Mutating a minibinder against a bacterial phosphoribosyltransferase

The target is a bacterial phosphoribosyltransferase.

Target sequence: MRYYDYDSFKADTLTLVAQIRAYNPDALLPIARGGLTLSHAIAHALDIRAVLPINAILYEKEQKGDSCDVFNVPDLKGYERILILDDIVDSGETLKRVQECLFSRYSNKRFKTASLFYKRTAAILPEFSVHEATQWIDFFWERDFLTK

Starting binder sequence: QELTPKERFELFPARHKELTAPLRAKSRKLDSPEERQALANSPERHAFYDEAYDEIYGADPSSSAARRARRRARRQ

Structure prediction before any mutation:
């Protein structure tokens, strides 16, 4: 298990920003909750004001495969290049379901995904990332606020 | 005969997977996560994403590399 501290986050976010710059997104679409911290930092680094979260909750007990509830889908009118953000792409099922919702609803826009970490075994991979995850990651924004 | 949104969503990742197959084979042979990450962020992989996306969803007007690649591949 690897504790992921603020200094690592700062360095990795700047690395990720350098990769994203050529794509030139005009809106950020963090998958709440995991993508929120990263999106806030990227918004400042790229001077992007359009931060448009989406919610996704993965339920693993459904007989037809995993159920993923996607809600609070933002209105993307006026934006052309959307950057979907998460902290880690683990199985890829949440990201896949979010992409399915967005691509079908907004077929005339471009979407790319960025995350700090991805697992090699994920069903889909982010377009931009910093690290392959080889162990469990304890993100400071999750770990530091646990009261028990 | 237009593809439906569902058909496009199935075809896009399939096409991207097809185009990146040599890179993924290279990545599987690397022992270092850092080396695998460098392939994941390679300009070639990014170009394949744009190529697959433009083929399935139509061109991003700003993606001149993908437009050139498509024109070259079609050989008119």
């Amino acid at each position: 298990m690897r504790y992921y501290d603020y200094d690592s986050f700062k360095a990795d976010t700047l690395t990720l920003v350098a990769q994203i710059r050529a794509y030139n997104p005009d809106a950020l679409l963090p998958i709440a909750r995991g993508g929120l911290t990263l999106s806030h930092a990227i918004a400042h680094a790229l001077d992007i004001r359009a931060v448009l979260p989406i919610n996704a909750i993965l339920y693993e007990k459904e007989q037809k495969g995993d159920s993923c509830d996607v809600f609070n889908v933002p209105d993307l009118k006026g934006y052309e290049r959307i950057l979907i953000l998460d902290d880690i792409v683990d199985s890829g099922e949440t990201l896949k379901r979010v992409q399915e919702c967005l691509f079908s609803r907004y077929s005339n826009k471009r979407f790319k995904t960025a995350s700090l970490f991805y697992k090699r075994t994920a069903a889909i991979l982010p377009e931009f990332s910093v690290h392959e995850a080889t162990q469990w990651i304890d993100f400071f924004w999750e770990r530091d606020f646990l009261t028990k | 005969q237009e593809l439906t949104p569902k058909e496009r969503f199935e075809l896009f990742p399939a096409r991207h997977k097809e185009l990146t197959a040599p890179l993924r084979a290279k990545s599987r042979k690397l022992d270092s996560p850092e080396e695998r990450q460098a392939l994941a962020n390679s300009p070639e992989r990014h170009a394949f994403y744009d190529e697959a996306y433009d083929e399935i969803y139509g061109a991003d007007p700003s993606s001149s590399a993908a437009r050139r690649a498509r024109r070259r591949a079609r050989r008119q």

Every structure and binding effect described here is computed rather than measured.

Problem: What does F9->H + F12->Y + R36->K do to the starting binder, our first reference?

Solution: It is predicted to weaken binding greatly, and the variant cannot be placed reliably. In the reference, the binder's F9 rests against the target's K96, Q99, E100 and F103, and F12 also meets F103. Binder R36 forms a salt bridge with target E132. More polar rings may suit the F103 patch poorly, but the three mutations cannot be separated.

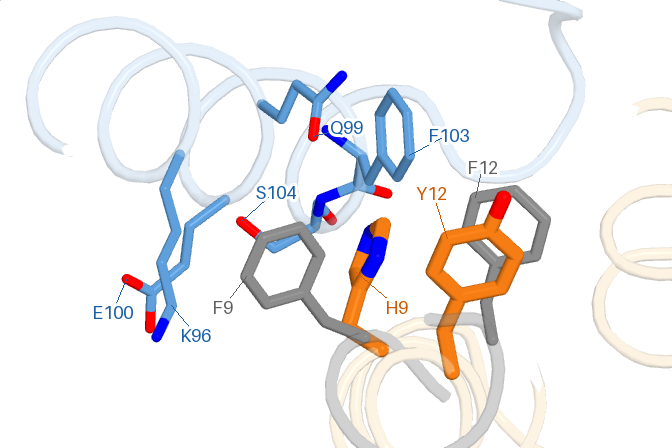
F9->H + F12->Y overlaid on the reference pose near K96, Q99, E100, F103 and S104, with old side chains gray, new ones orange and target residues blue. In every panel, a dashed line is a polar contact in that particular model; the description keeps to bonds found in a majority of the models.

Problem: How does K29->A + R36->K + Y53->F fare?

Solution: It is far inferior by the score, with no dependable binding geometry. Binder K29 has no lasting contact to lose. Y53, however, lies against the target's F103 and R110 and hydrogen-bonds to the K109 backbone, which a phenylalanine side chain cannot do. Lysine at 36 keeps the charge but shortens the reach.

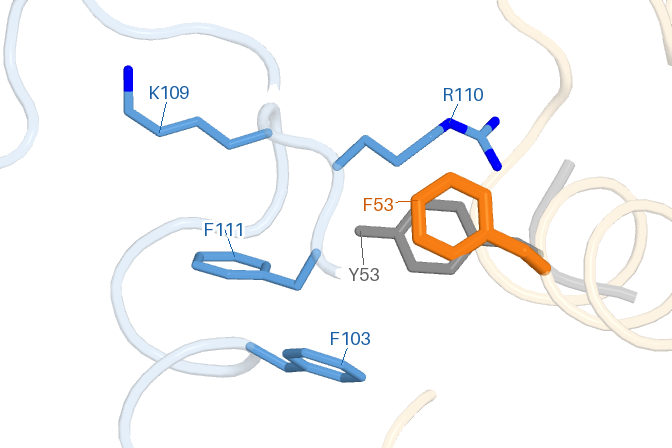
Y53->F overlaid on the reference pose beside target F103, K109, R110 and F111.

Problem: What about R28->S + Y49->N + D60->Q?

Solution: Expect a much weaker binder, whose placement is uncertain. Binder R28 only grazes target R120, and D60 has no regular partner. The likeliest loss is Y49, which hydrogen-bonds to the target's F111 backbone and leans on K112 and E127. Asparagine is much shorter and has no ring.

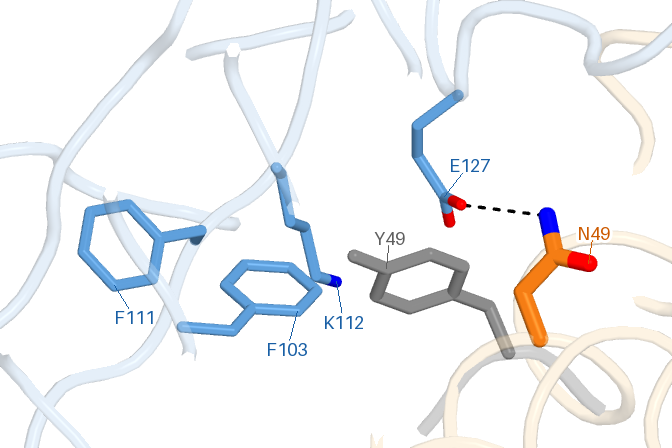
Y49->N with target F103, F111, K112 and E127.

Problem: What follows from R36->S + D54->M + Y57->W?

Solution: Predicted binding weakens sharply, and no clear pose emerges. This step removes the charges that pair binder R36 with target E132 and binder D54 with target R110. It also enlarges the ring that meets target F103. Any of these could contribute.

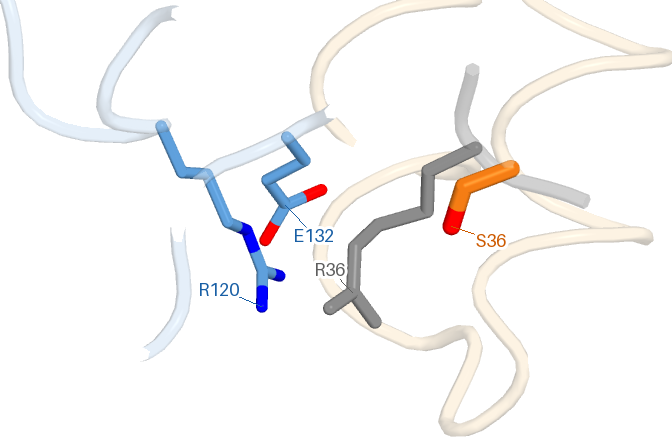
R36->S overlaid on the reference pose near target R120 and E132.

Problem: What does Y53->F do alone?

Solution: This variant is far inferior by the score and has no trustworthy pose. Only a hydroxyl has gone, so the hydrogen bond to the target's K109 backbone appears to matter alongside the ring's packing. This mutation could by itself account for step 2.

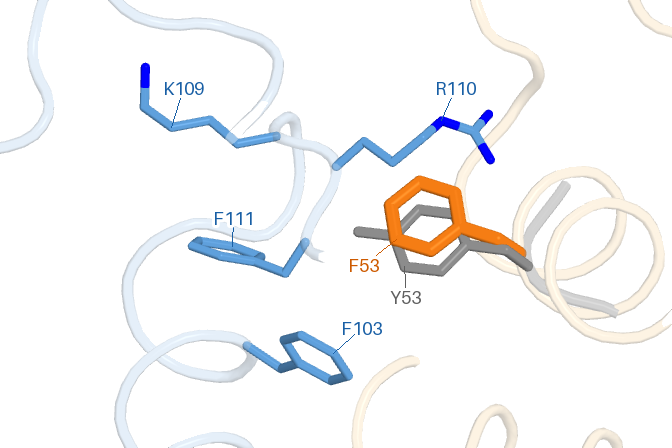
Y53->F among target F103, K109, R110 and F111.

Problem: How does the binder respond to P5->N + D50->Q + A59->D?

Solution: It is expected to be a much weaker binder, and its docking is unresolved. In the reference, binder P5 touches target S104, while A59 sits in a loop without a steady partner. D50 forms salt bridges with the target's R110 and K112. Neutral glutamine cannot replace that charge, a plausible but unisolated cause.

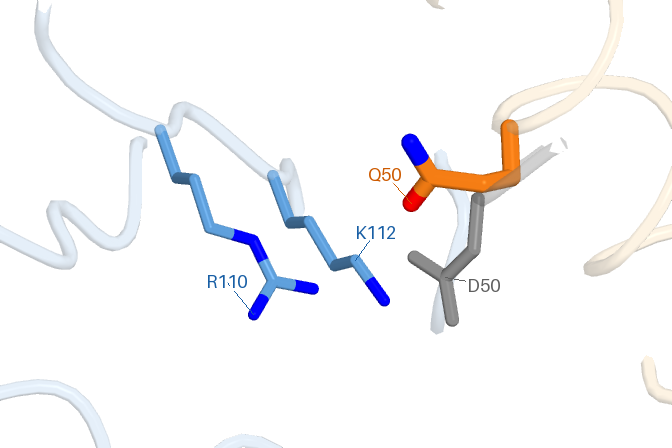
D50->Q near target R110 and K112.

Problem: What is the effect of F9->D + Y49->Q + D54->W?

Solution: The combination is predicted to weaken binding severely, leaving the pose in doubt. The binder gives up two interface rings and the acid that pairs with target R110. Aspartate at 9 would also bring a negative charge near target E100, which may add repulsion.

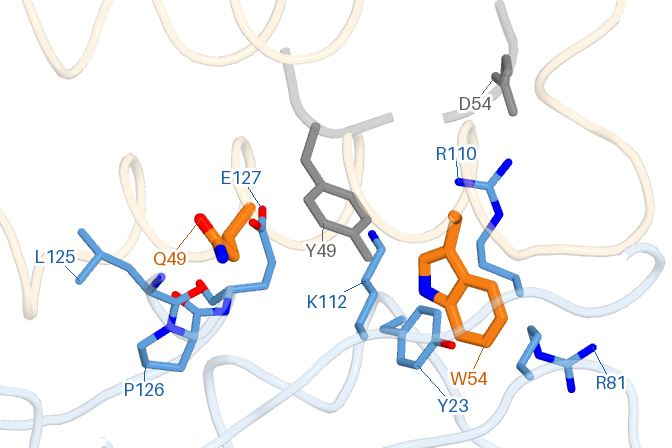
Y49->Q + D54->W overlaid on the reference pose, with target residues including R110, K112 and E127.

Problem: Where does R28->K + R36->K + Y53->F land?

Solution: Far below the reference by the score, again without a reliable pose. The lysines preserve the binder's charge, but Y53->F is already very costly alone, so this step says little about them.

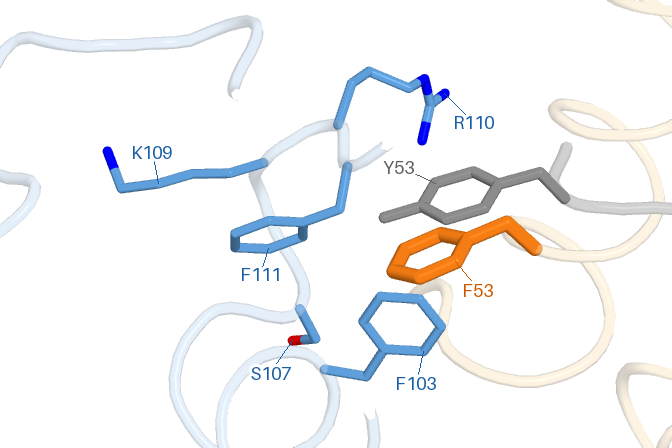
Y53->F with target F103, S107, K109, R110 and F111.

Problem: What happens with N41->Q + Y53->R + D60->R?

Solution: A much weaker binder is expected, with no settled position on the target. Binder N41 hydrogen-bonds to the target's S129 backbone, and a longer amide might not fit there. Arginine at 53 trades the aromatic ring for a positive charge near target K109 and R110, probably an awkward match.

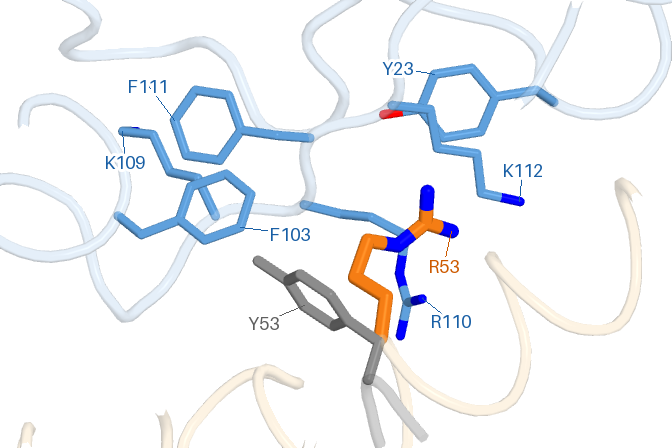
Y53->R overlaid on the reference pose, with target residues including F103, K109 and R110.

Problem: What does A40->Q change?

Solution: It is predicted to strengthen binding, and this variant becomes the reference. Alanine in the binder's second helix only brushes the target's Y118 and E127, whereas glutamine extends far enough to pack against Y118 and L125. Binder R45 loses its hydrogen bonds to the backbone of target P126 and E127, so the added packing seems to outweigh them.

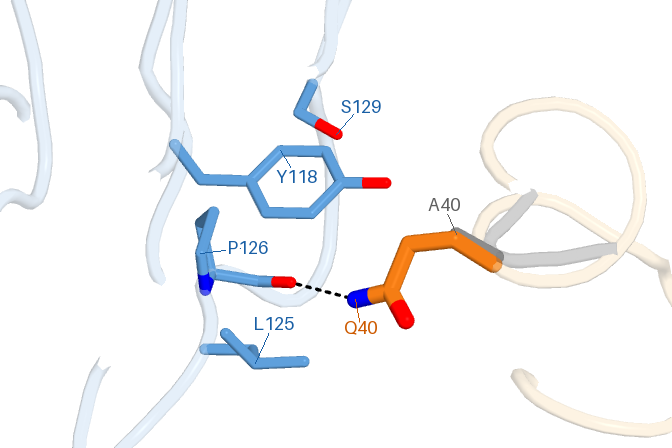
A40->Q near target Y118, L125, P126 and S129.

Problem: On this new reference, how does Q37->H perform?

Solution: It is far inferior by the score. Binder Q37 hydrogen-bonds to the target's Y118 and to both the side chain and backbone of S129, and rests on V130. Histidine keeps the Y118 bond and the V130 packing and gains a bond to the V130 backbone, but merely packs against S129. Elsewhere, binder Y53 loses touch with target F103. These shifts may contribute, though they do not clearly explain so large a drop.

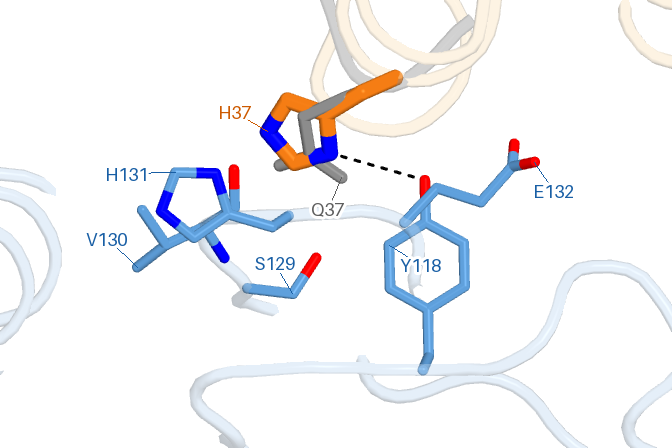
Q37->H beside target Y118, S129, V130, H131 and E132.

Problem: What does Y49->N do by itself?

Solution: It is predicted to weaken binding greatly. Asparagine touches and hydrogen-bonds to target E127, but loses tyrosine's contacts with K112 and the F111 backbone. Binder R45 regains its bond to the target's P126 backbone, yet D50 now sits near the like-charged target E127, and binder F9 and F12 lose contact with target K96 and F103, respectively. The long tyrosine may help seat the whole binder.

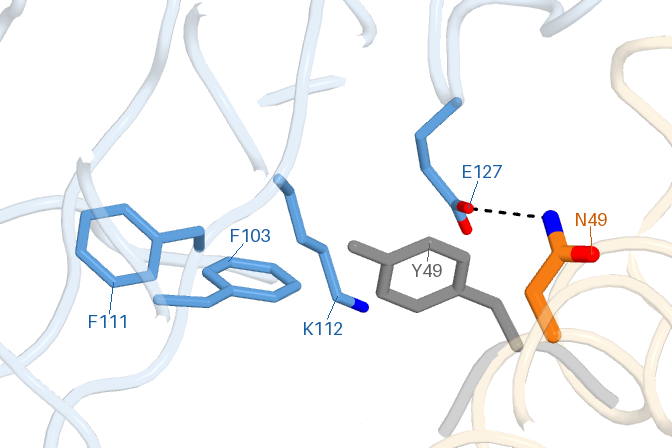
Y49->N alongside target F103, F111, K112 and E127.

Problem: How about Y53->L?

Solution: This is expected to be a much weaker binder, with no credible pose. Leucine is hydrophobic, but it has neither the flat ring that lies on the target's F103 and R110 nor a group to bond with the K109 backbone. Hydrophobicity alone seems insufficient here.

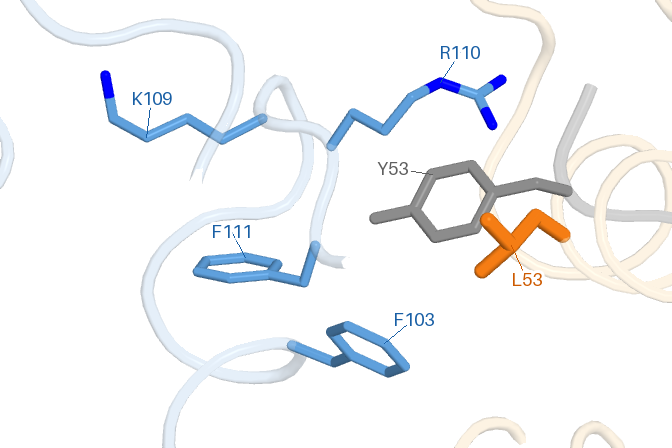
Y53->L near target F103, K109, R110 and F111.

Problem: What comes of F12->M + H16->E + R36->I?

Solution: The variant is heavily inferior by the score, and its orientation is undetermined. The binder loses a ring beside target F103 and its salt bridge to E132. It also gains an acid where H16 lightly contacts target E127. The individual costs are unknown.

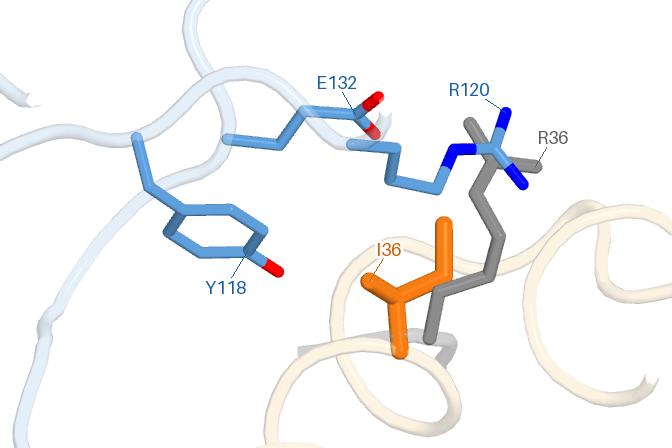
R36->I near target Y118, R120 and E132.

Problem: What is the result of R28->M?

Solution: Predicted binding weakens, though less drastically. Binder R28 only skims target R120, and methionine makes no lasting contact. Binder R45 even recovers its bonds to the target's P126 and E127 backbone. The contacts do not explain this result.

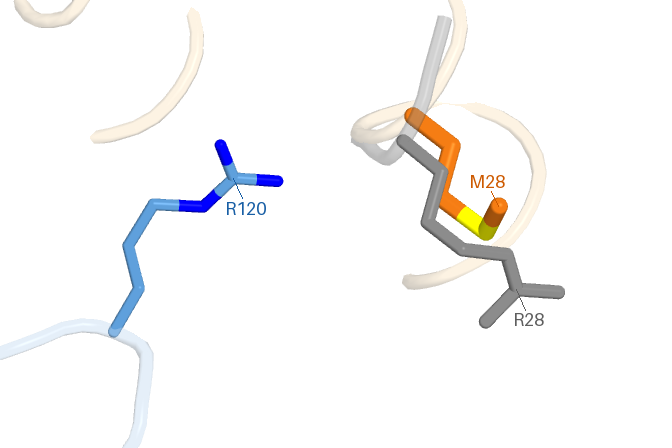
R28->M with target R120.

Problem: How does Y53->H compare with the reference?

Solution: It is inferior by the score, but by less than leucine. Histidine still lies against target R110, while the F103 contact and the K109 backbone bond disappear. Binder Q37 and R45 gain bonds to the backbone of target V130 and E127, respectively. A small polar ring appears to do only part of tyrosine's job.

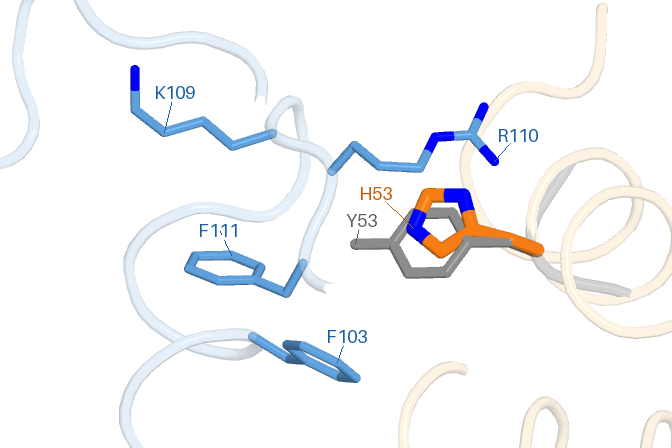
Y53->H beside target F103, K109, R110 and F111.

Problem: What does P13->L + E35->A + Q37->H do?

Solution: It is predicted to strengthen binding, and all three mutations are kept. Binder P13 has no steady contact, but leucine reaches target K96, and replacing proline may also steady the first helix. Position 35 has no regular target partner before or after. H37 bonds to target Y118, packs against S129 and V130, and now bonds to the backbone of both. Binder R45 regains its bond to the target's P126 backbone, and H46 trades packing on target E127 for a backbone bond.

Q37->H alone is very costly on the same reference, so P13->L, E35->A or both make the difference. This step cannot tell which, or whether histidine itself helps.

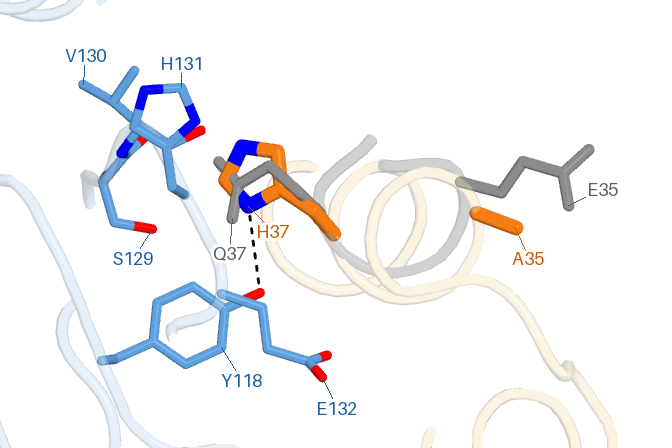
Q37->H + E35->A with target Y118, S129, V130, H131 and E132.

The best design carries P13->L + E35->A + Q37->H + A40->Q. It is far superior to the start by the score, and its interface is predicted with confidence.

Final binder sequence: QELTPKERFELFLARHKELTAPLRAKSRKLDSPEARHALQNSPERHAFYDEAYDEIYGADPSSSAARRARRRARRQ

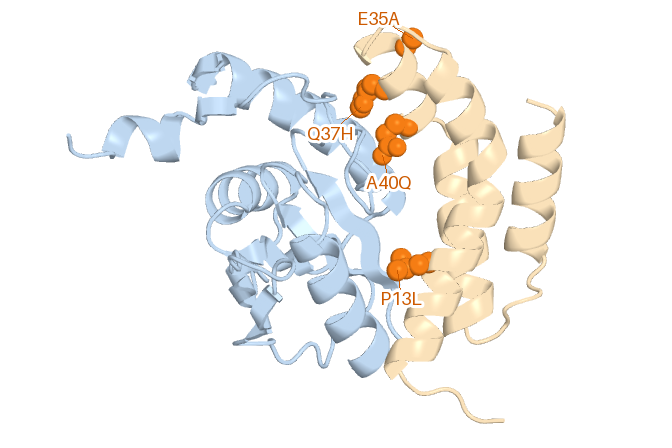
The final complex, with the target pale blue, the binder pale orange and the side chains that differ from the start as orange spheres.

So what does this target want? The predictions most clearly favor tyrosines at binder positions 49 and 53. Each combines ring packing with a hydrogen bond to the target's backbone, Y49 at F111 and Y53 at K109. Around them, the best model keeps F9, F12 and Y57 against target F103, with L13 on target K96.

On the second helix, the predictions favor glutamine over alanine at 40, reaching the target's Y118 and L125. Position 37 holds a hydrogen-bonding side chain facing target Y118 and S129, with histidine favored only in the company of L13 and A35. The model also pairs opposite charges: binder D50 with target R110 and K112, D54 with R110, R36 with E132, R45 with E127, and K6 with E100. None of these binder residues is tested alone, so that evidence is weaker.

The predictions argue against replacing Y53, even with phenylalanine, shrinking Y49 to asparagine, introducing H37 alone, or swapping R28 for methionine, however slight its contact looks.